The target is a bacterial YchJ-like middle NTF2-like domain-containing protein.

Target sequence: MTDAICPCRVLDTDKRDYADCCKPYLEEGKAPPTAEALMRSRYTAFVQGDIDYLENTLAPGTRDDFDKKAITHWAKQSEWLGLELLSTEEGREGDDSGYVEFIAHFSHEGERYAHRERSLFRKSDGRWFFQEEANRKSQPIVKGAQPGRNDPCPCGSGKKYKKCCGAAA

Starting minibinder, 84 residues: QRLRRLRRLFAEAASRDGDEVLGLAAERRPDVIEVFRAARDEDGDPNEEGLRRYSSDQLDAAERYLRRNFPFAYDIALARLRRQ

Folding the sequences together gives this model.
């Protein structure tokens, strides 16, 4: 009997076993059906040192910076303490893209750390891929003031405020 | 300043994991290794002045490489800077 809780579920209320969570994707070649399932499988791949899975689940045009030796070394030097799912935005079976925000907890040299990330995933040819880290950037917000209607929108779209964020407010 | 904090972040990351990053990056990304080397002085301490000669694009490229291939070393460096 080897029904261990999946590494990506250790901190969840749904403590699903590895065999029923990430094993189909990591060992049986099945495609994760959602962005969340892909994200969870990539976390478990880090825990298990499955660096090929990490590379192969990057969106094809984003692999130039992947350094297999570097990431292998890093993955072996850390102890993984659990994964917290914070939110999802789209990324369901019928979607073509989605965001997953999470915290990965780890220890390094005896100290505990947390990595928070909001990540964009995209589906291509029926399979989900990690596209990019899409963390929200802070923008200056003047408290109690709004941009002029014809000013550039503070969201960075390039549109006038009245035709962008100002229209929705 | 955000740029000044970013320069300190690169220097702290390089001083702690610098030989690891420099050794692993040397063959593939000499542009990144140059930035990480400049982030330390000859004693291995953070060198914010050494980073002033690099453009924002060069600093961004080094940061992206760090985040991609040492995915949580950046968080370690940031946490250590906050303790100062």
């Amino acid at each position: 009997m080897t029904d261990a809780i999946c590494p990506c579920r250790v901190l969840d209320t749904d403590k699903r076993d590895y065999a029923d969570c990430c094993k189909p994707y990591l060992e049986e070649g099945k495609a994760p059906p959602t962005a969340e399932a892909l994200m969870r499988s990539r976390y478990t791949a880090f825990v298990q040192g499955d660096i090929d899975y990490l590379e192969n689940t990057l969106a094809p045009g984003t692999r130039d910076d992947f350094d297999k030796k570097a990431i292998t070394h890093w993955a072996k030097q850390s102890e993984w303490l659990g994964l917290e799912l914070l939110s999802t935005e789209e990324g369901r079976e019928g979607d073509d893209s989605g965001y997953v925000e999470f915290i990965a907890h780890f220890s390094h040299e005896g100290e505990r750390y947390a990595h928070r990330e909001r990540s964009l995933f995209r589906k291509s040819d029926g399979r989900w891929f990690f596209q990019e880290e899409a963390n929200r950037k802070s923008q200056p917000i003047v408290k109690g003031a709004q941009p002029g209607r014809n000013d550039p929108c503070p969201c960075g779209s390039g549109k006038k405020y009245k035709k962008c964020c100002g229209a929705a407010a | 300043q955000r740029l000044r904090r970013l320069r300190r972040l690169f220097a702290e990351a390089a001083s702690r994991d610098g030989d690891e990053v420099l050794g692993l990056a040397a063959e593939r990304r000499p542009d990144v290794i140059e930035v990480f080397r400049a982030a330390r002085d000859e004693d291995g301490d953070p060198n914010e002045e050494g980073l002033r000669r690099y453009s924002s694009d060069q600093l961004d490229a080094a940061e992206r490489y760090l985040r991609r291939n040492f995915p949580f070393a950046y968080d370690i460096a940031l946490a250590r800077l906050r303790r100062q």

Every structure and binding outcome here is computed, not measured.

With D17Y and F72Y, would the binder be predicted to hold on more firmly? Its Asp17 has no steady contact, while Phe72 lies against the target's Trp80, Phe106 and His115. Yes, and this mutant becomes the incumbent. Tyr17 reaches target Trp74, and Tyr72 adds target Ala104 to its partners. Extra buried ring surface probably helps, though either change could be responsible.

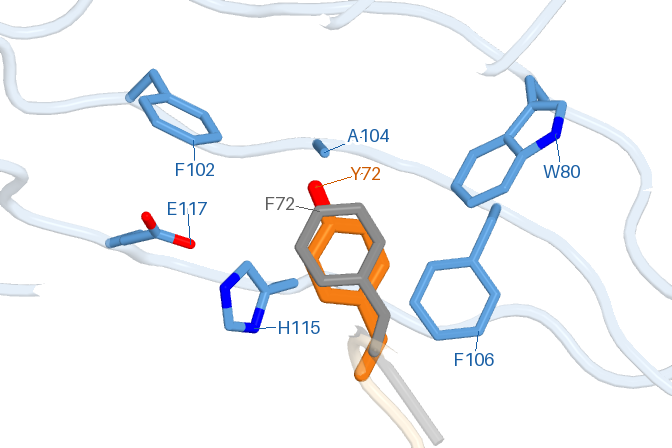
F72Y near target Trp80, Ala104, Phe106 and His115, with the old binder overlaid on the new pose (old side chain gray, new orange, target blue). Each close-up shows one of several predicted models, with close polar atoms joined by dashes; the text goes by what most predictions agree on, which may be fewer bonds.

What do R4Y and P71E do to predicted binding? The binder's Arg4 has no steady partner, but Pro71 rests on target Phe46 and Trp74. Binding weakens. Tyr4 finds no partner either, and the pose shifts. Glu71 hydrogen-bonds to target His115 but leaves the aromatic pair and sits near target Glu117, where like charges probably repel.

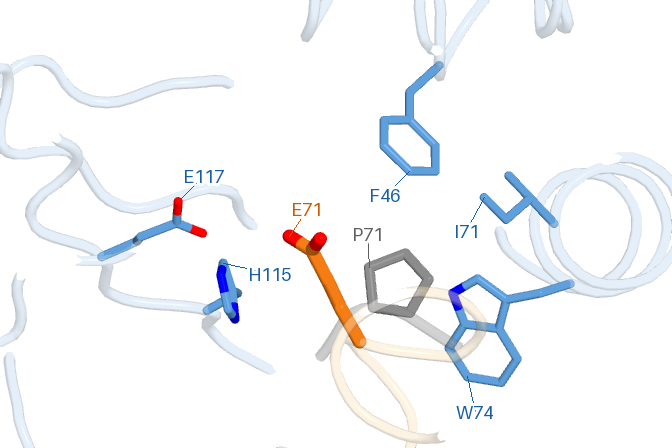
P71E with target Phe46, Trp74, His115 and Glu117.

How do L24F, R67K and A73V affect the modelled complex? The binder's Leu24 touches target Lys69, Arg67 forms a salt bridge with target Glu133, and Ala73 meets target Trp74. The complex is stabilised, and all three carry forward. Lys67 and Val73 keep those partners, while Phe24 spreads across target Lys69, Ala70 and His73. The binder's Tyr17 also gains a hydrogen bond to target His108. Broader packing is a plausible reason.

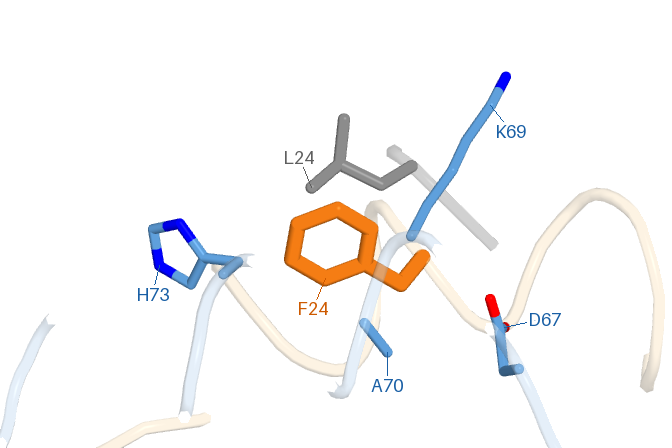
L24F with target Lys69, Ala70 and His73.

Would Y17F and R29Q give a firmer predicted hold? The binder's Tyr17 touches target Trp74 and hydrogen-bonds to His108, and its Arg29 pairs with target Asp65. No, the hold loosens. Phe17, lacking the hydroxyl, keeps only Trp74, and neutral Gln29 just grazes Asp65. Binder Arg68 replaces Arg64 in another salt bridge to that aspartate, apparently without making up the losses.

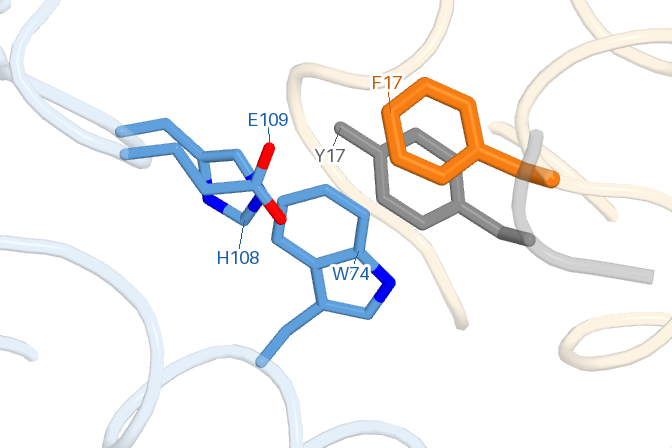
Y17F with target Trp74, His108 and Glu109.

What does P71V alone mean for computed binding? The binder's Pro71 now nestles against target Phe46, Ile71 and Trp74, and its backbone hydrogen-bonds to Trp74. Binding weakens. Val71 touches target Trp74 and His115, the pose shifts, and binder Tyr72 loses target Ala104 and His115. Proline's rigid ring probably shapes this loop in a way that another hydrophobic residue cannot.

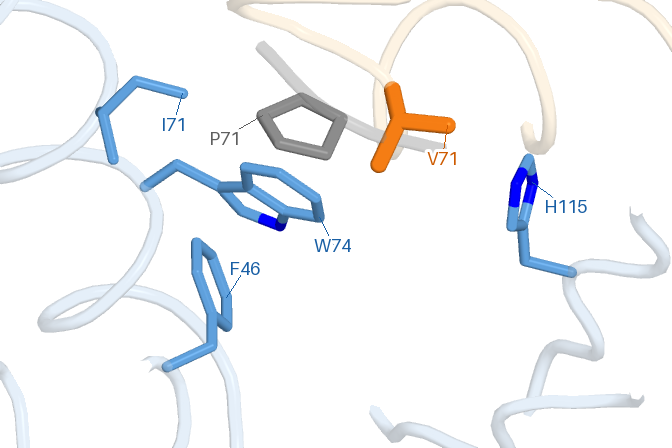
P71V with target Phe46, Ile71, Trp74 and His115.

How does the modelled bound state respond to R16T and Y72W? The binder's Arg16 pairs with target Glu109, and Tyr72 sits among target Trp80, Ala104, Phe106 and His115. It is strongly destabilised. Thr16 loses the salt bridge. Trp72 trades Ala104 and His115 for target Phe46 and Trp74, while binder Pro71 loses Phe46, suggesting that the larger ring crowds its neighbour.

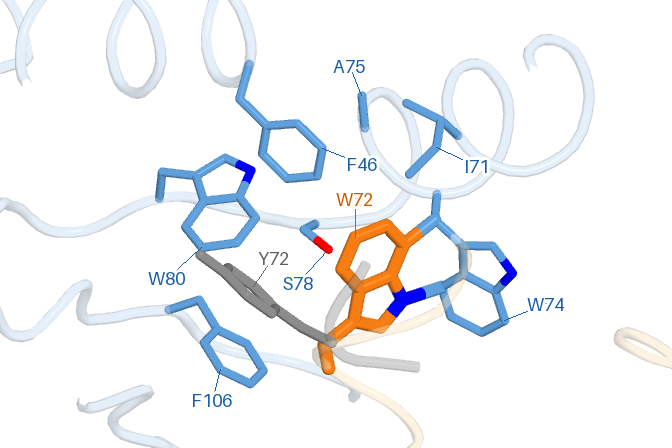
Y72W with target Phe46, Trp74, Trp80 and Phe106.

Should R29H and R64K be expected to tighten the grip? Both binder arginines form salt bridges with target Asp65. No, the predicted grip is looser. His29 merely rests against the aspartate and Lys64 hardly reaches it, although binder Arg68 steps in. Arginine's long reach and forked, charged tip may suit this spot better.

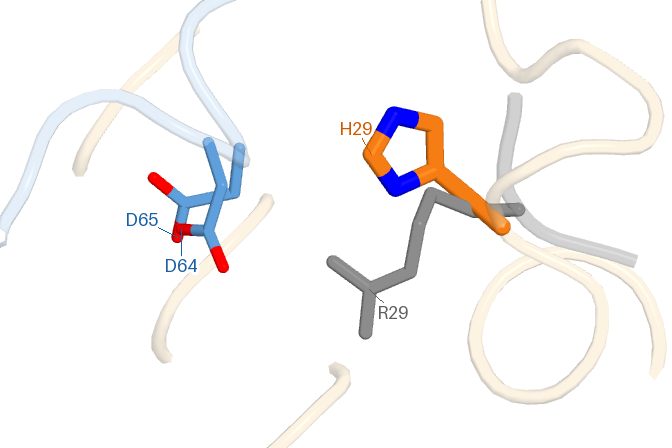
R29H near target Asp64 and Asp65, with the old binder overlaid on the new pose.

What follows for predicted binding from Y17W, Y72F and A79F? The binder's Tyr17 meets target Trp74 and His108, Tyr72 occupies the pocket by target Trp80, and Ala79 touches target Tyr113. Binding weakens. Phe72 and Phe79 keep the same partners, but Trp17 loses His108, and binder Arg83 loses a salt bridge to target Glu111. As with Y17F, the missing hydrogen bond to His108 is a suspect.

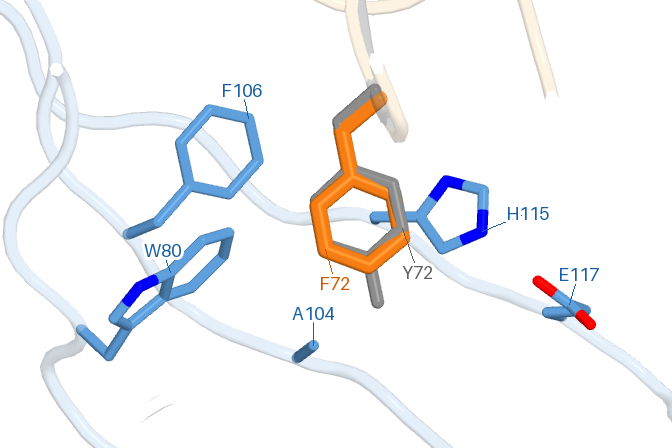
Y72F near target Trp80, Ala104, Phe106 and His115, with the old binder overlaid on the new pose.

What is the computed impact of R16S, F24Y and Y72W? The binder's Arg16 pairs with target Glu109, Phe24 covers target Lys69, Ala70 and His73, and Tyr72 sits in its pocket. The complex is greatly destabilised. Tyr24 adds a hydrogen bond to His73, but Ser16 loses the salt bridge and Trp72 again moves toward target Phe46. Both Trp72 mutants also remove Arg16, so the blame cannot be divided.

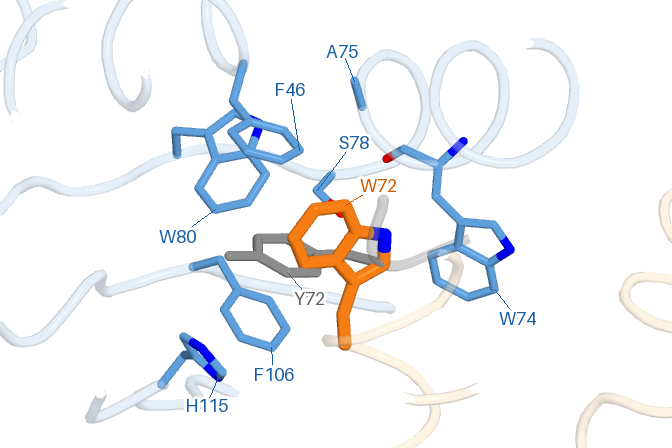
Y72W with target Phe46, Trp74, Trp80 and Phe106.

With Y72A and I76V, is a firmer hold predicted? The binder's Tyr72 and Ile76 share target Phe106, and Ile76 also touches target Trp74, His108 and Tyr113. No, the hold is far weaker. Ala72 only brushes the target, Val76 keeps just His108 and Tyr113, and the pose shifts. Shrinking both side chains probably hollows out the hydrophobic core of the interface.

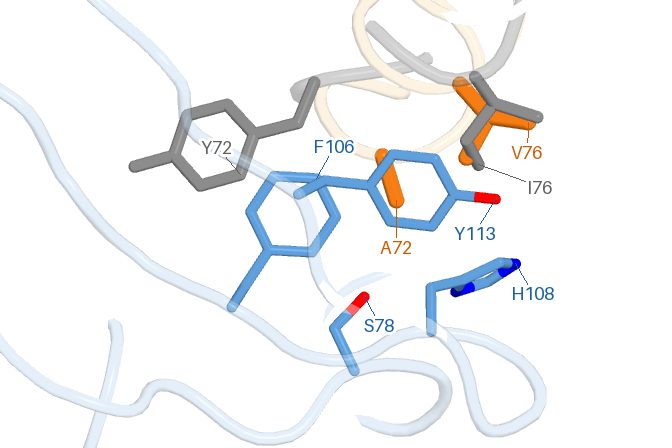
Y72A and I76V near target Phe106, His108 and Tyr113, with the old binder overlaid on the new pose.

What consequence does E20A have for predicted binding? The binder's Glu20 lies against target His73 and hydrogen-bonds to it and to target Gln77. Binding strengthens, making this the new incumbent. Ala20 has no steady contact, so the contacts do not explain the gain. Perhaps those bonds never repaid the cost of stripping water from a charge, or alanine steadies the helix.

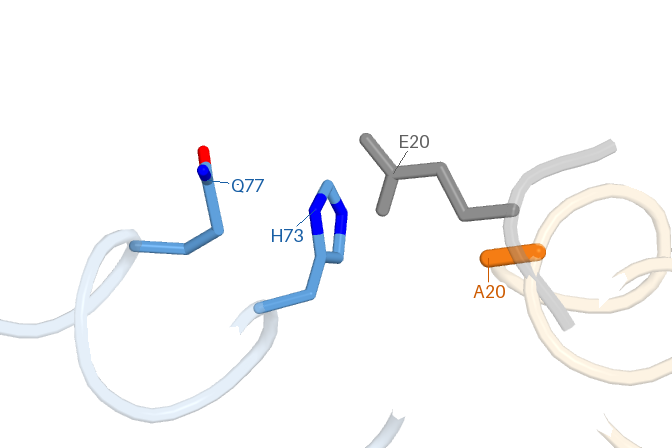
E20A with target His73 and Gln77.

How does the modelled complex fare with F24A, Y72R and Q84E? The binder's Phe24 and Tyr72 cover the target patches around His73 and Trp80, while its Gln84 has no steady partner. It is severely destabilised. No reliable pose emerges, so new contacts cannot be read. Removing one ring and putting a charge in the other's largely hydrophobic pocket is the likely trouble.

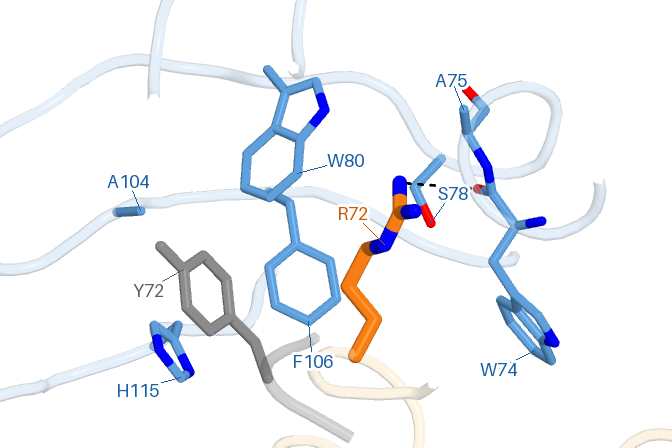
Y72R with target Trp74, Trp80, Phe106 and His115.

Would R29Y, L78M and A79Q make the predicted hold firmer? The binder's Arg29 pairs with target Asp65, Leu78 has no steady contact, and Ala79 touches target Tyr113. No, it slackens. Met78 and Gln79 leave their contacts unchanged, and Tyr29 hydrogen-bonds to the target backbone at Asp64 and Phe66. As with glutamine and histidine here, both Arg29's and Arg64's salt bridges disappear, which may outweigh the new bonds.

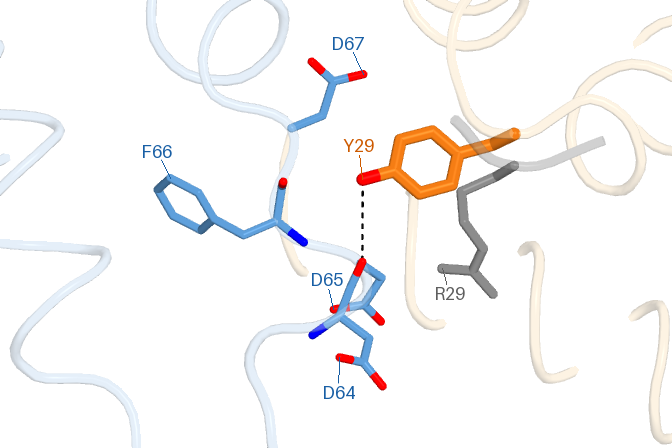
R29Y with target Asp64, Asp65, Phe66 and Asp67.

What do F24L and R28M do to computed binding? The binder's Phe24 spans target Lys69, Ala70 and His73, and Arg28 hydrogen-bonds to the backbone of target Phe66. Binding becomes much weaker. Leu24 keeps the same partners with a smaller surface, while Met28 only skims target Asp67. Methionine cannot replace arginine's hydrogen bond, a likely cost, though the lost ring may matter too.

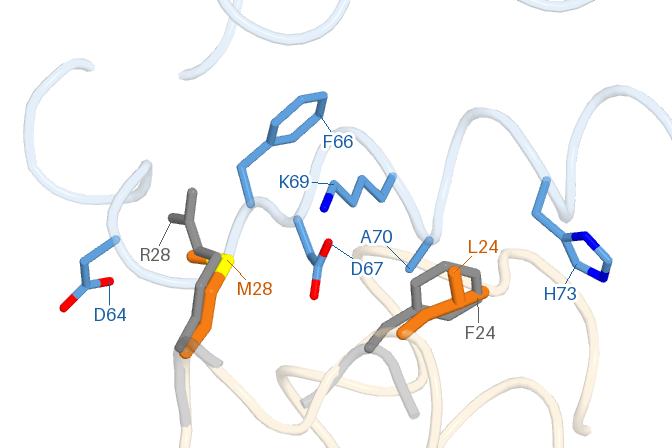
F24L and R28M with target Phe66, Asp67, Lys69, Ala70 and His73.

How do S15A and E34P affect the predicted bound state? Neither Ser15 nor Glu34 of the binder touches the target steadily. It is stabilised, and both changes join the incumbent. The new residues make no steady contact either, but binder Arg28 now meets target Asp67 and hydrogen-bonds to the backbone of target Asp64. The benefit is presumably indirect, through the shape of the binder's helices.

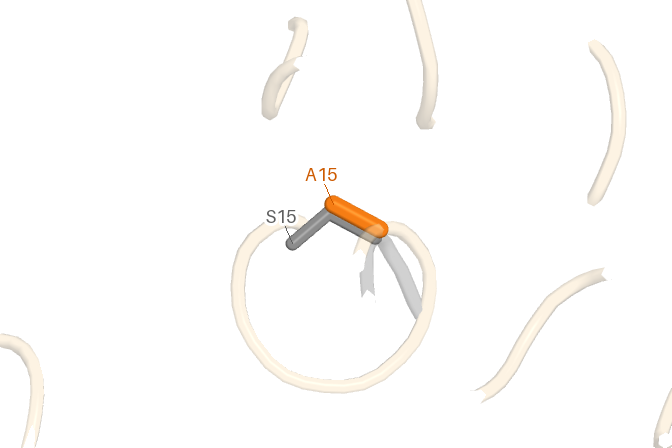
S15A, with no target residue close enough to draw.

Is the binder expected to hold more firmly with Y65W, R68E and Y72M? Its Tyr65 hydrogen-bonds to target Asp67. Its Arg68 lies along target Leu58, Asp65 and Phe66 and bonds to the backbone of Thr62, while Tyr72 fills the pocket. No, the predicted hold is far weaker, with no trustworthy pose. Glu68 would bring negative charge to an acidic loop, and the other changes remove a hydroxyl and a pocket-filling ring, so all three may contribute.

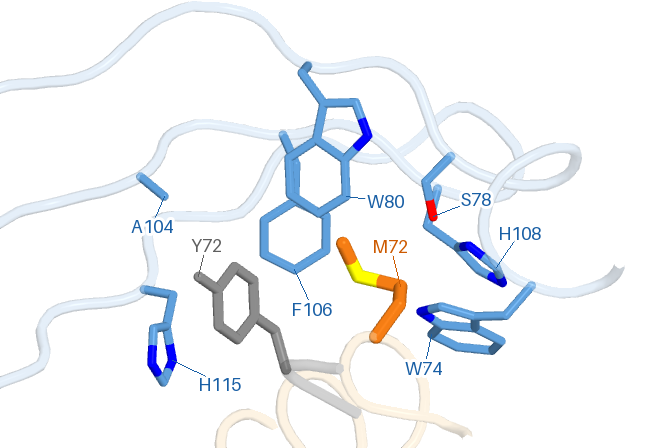
Y72M near target Trp80, Phe106 and His115, with the mutant overlaid on the earlier pose.

What becomes of predicted binding with F24H, E27A and Y72N? The binder's Phe24 touches target Lys69, Ala70 and His73, Glu27 pairs with that same lysine, and Tyr72 lies by target Trp80. Binding weakens sharply. The pose is too uncertain to read, but making two hydrophobic anchors more polar while deleting a salt bridge probably leaves too little grip.

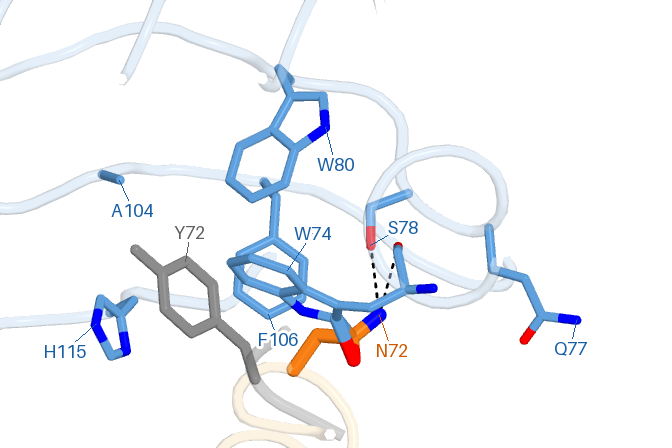
Y72N with target Trp80, Ala104, Phe106 and His115.

What impact does I76F have on the modelled complex? The binder's Ile76 sits among target Trp74, Phe106, His108 and Tyr113. Stability is about unaltered, and the incumbent stays. The pose shifts and Phe76 has no steady contact. Binder Arg16 and Tyr17 lose their old partners, while Tyr17 finds target Tyr113 and binder Tyr72 finds target Trp74. The new contacts may offset the losses.

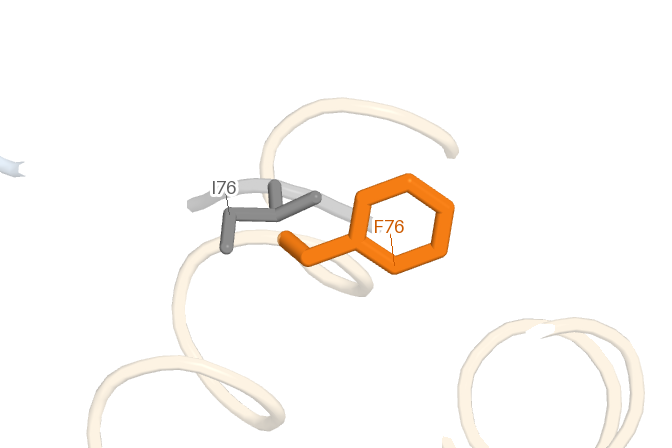
I76F, with the old binder overlaid on the new pose and no target residue close enough to draw.

The best design carries S15A, D17Y, E20A, L24F, E34P, R67K, F72Y and A73V. It is predicted to bind far better than the start, with a confidently modelled interface.

Final sequence: QRLRRLRRLFAEAAARYGDAVLGFAAERRPDVIPVFRAARDEDGDPNEEGLRRYSSDQLDAAERYLKRNFPYVYDIALARLRRQ

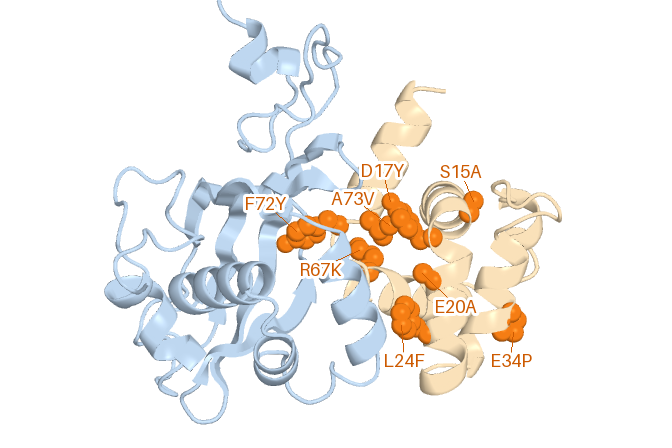
The final complex, with the target pale blue, the binder pale orange and changed side chains as orange spheres.

For this target, the predictions favor a hydrophobic core on the aromatic face around its Trp74, Trp80 and Phe106. The binder supplies a rigid Pro71 and a single aromatic ring at 72, best seen with tyrosine, flanked by Phe70, Val73 and Ile76, although phenylalanine at 76 is tolerated in a shifted pose. Its first helix adds Tyr17, whose hydroxyl can reach target His108, and Phe24 against target His73. Position 20 does better as alanine than as glutamate.

Around that core, the favored designs keep binder Arg28, Arg29, Arg64 and Arg68 along the target's acidic loop at Asp64, Asp65 and Asp67. They also pair binder Arg16, Glu27 and Lys67 with target Glu109, Lys69 and Glu133, respectively. The predictions discourage replacing Pro71, removing those arginines, or putting acids near the acidic loop or target Glu117. Small, flexible, polar or oversized residues at binder position 72 also fare badly, though each was tested only alongside other changes.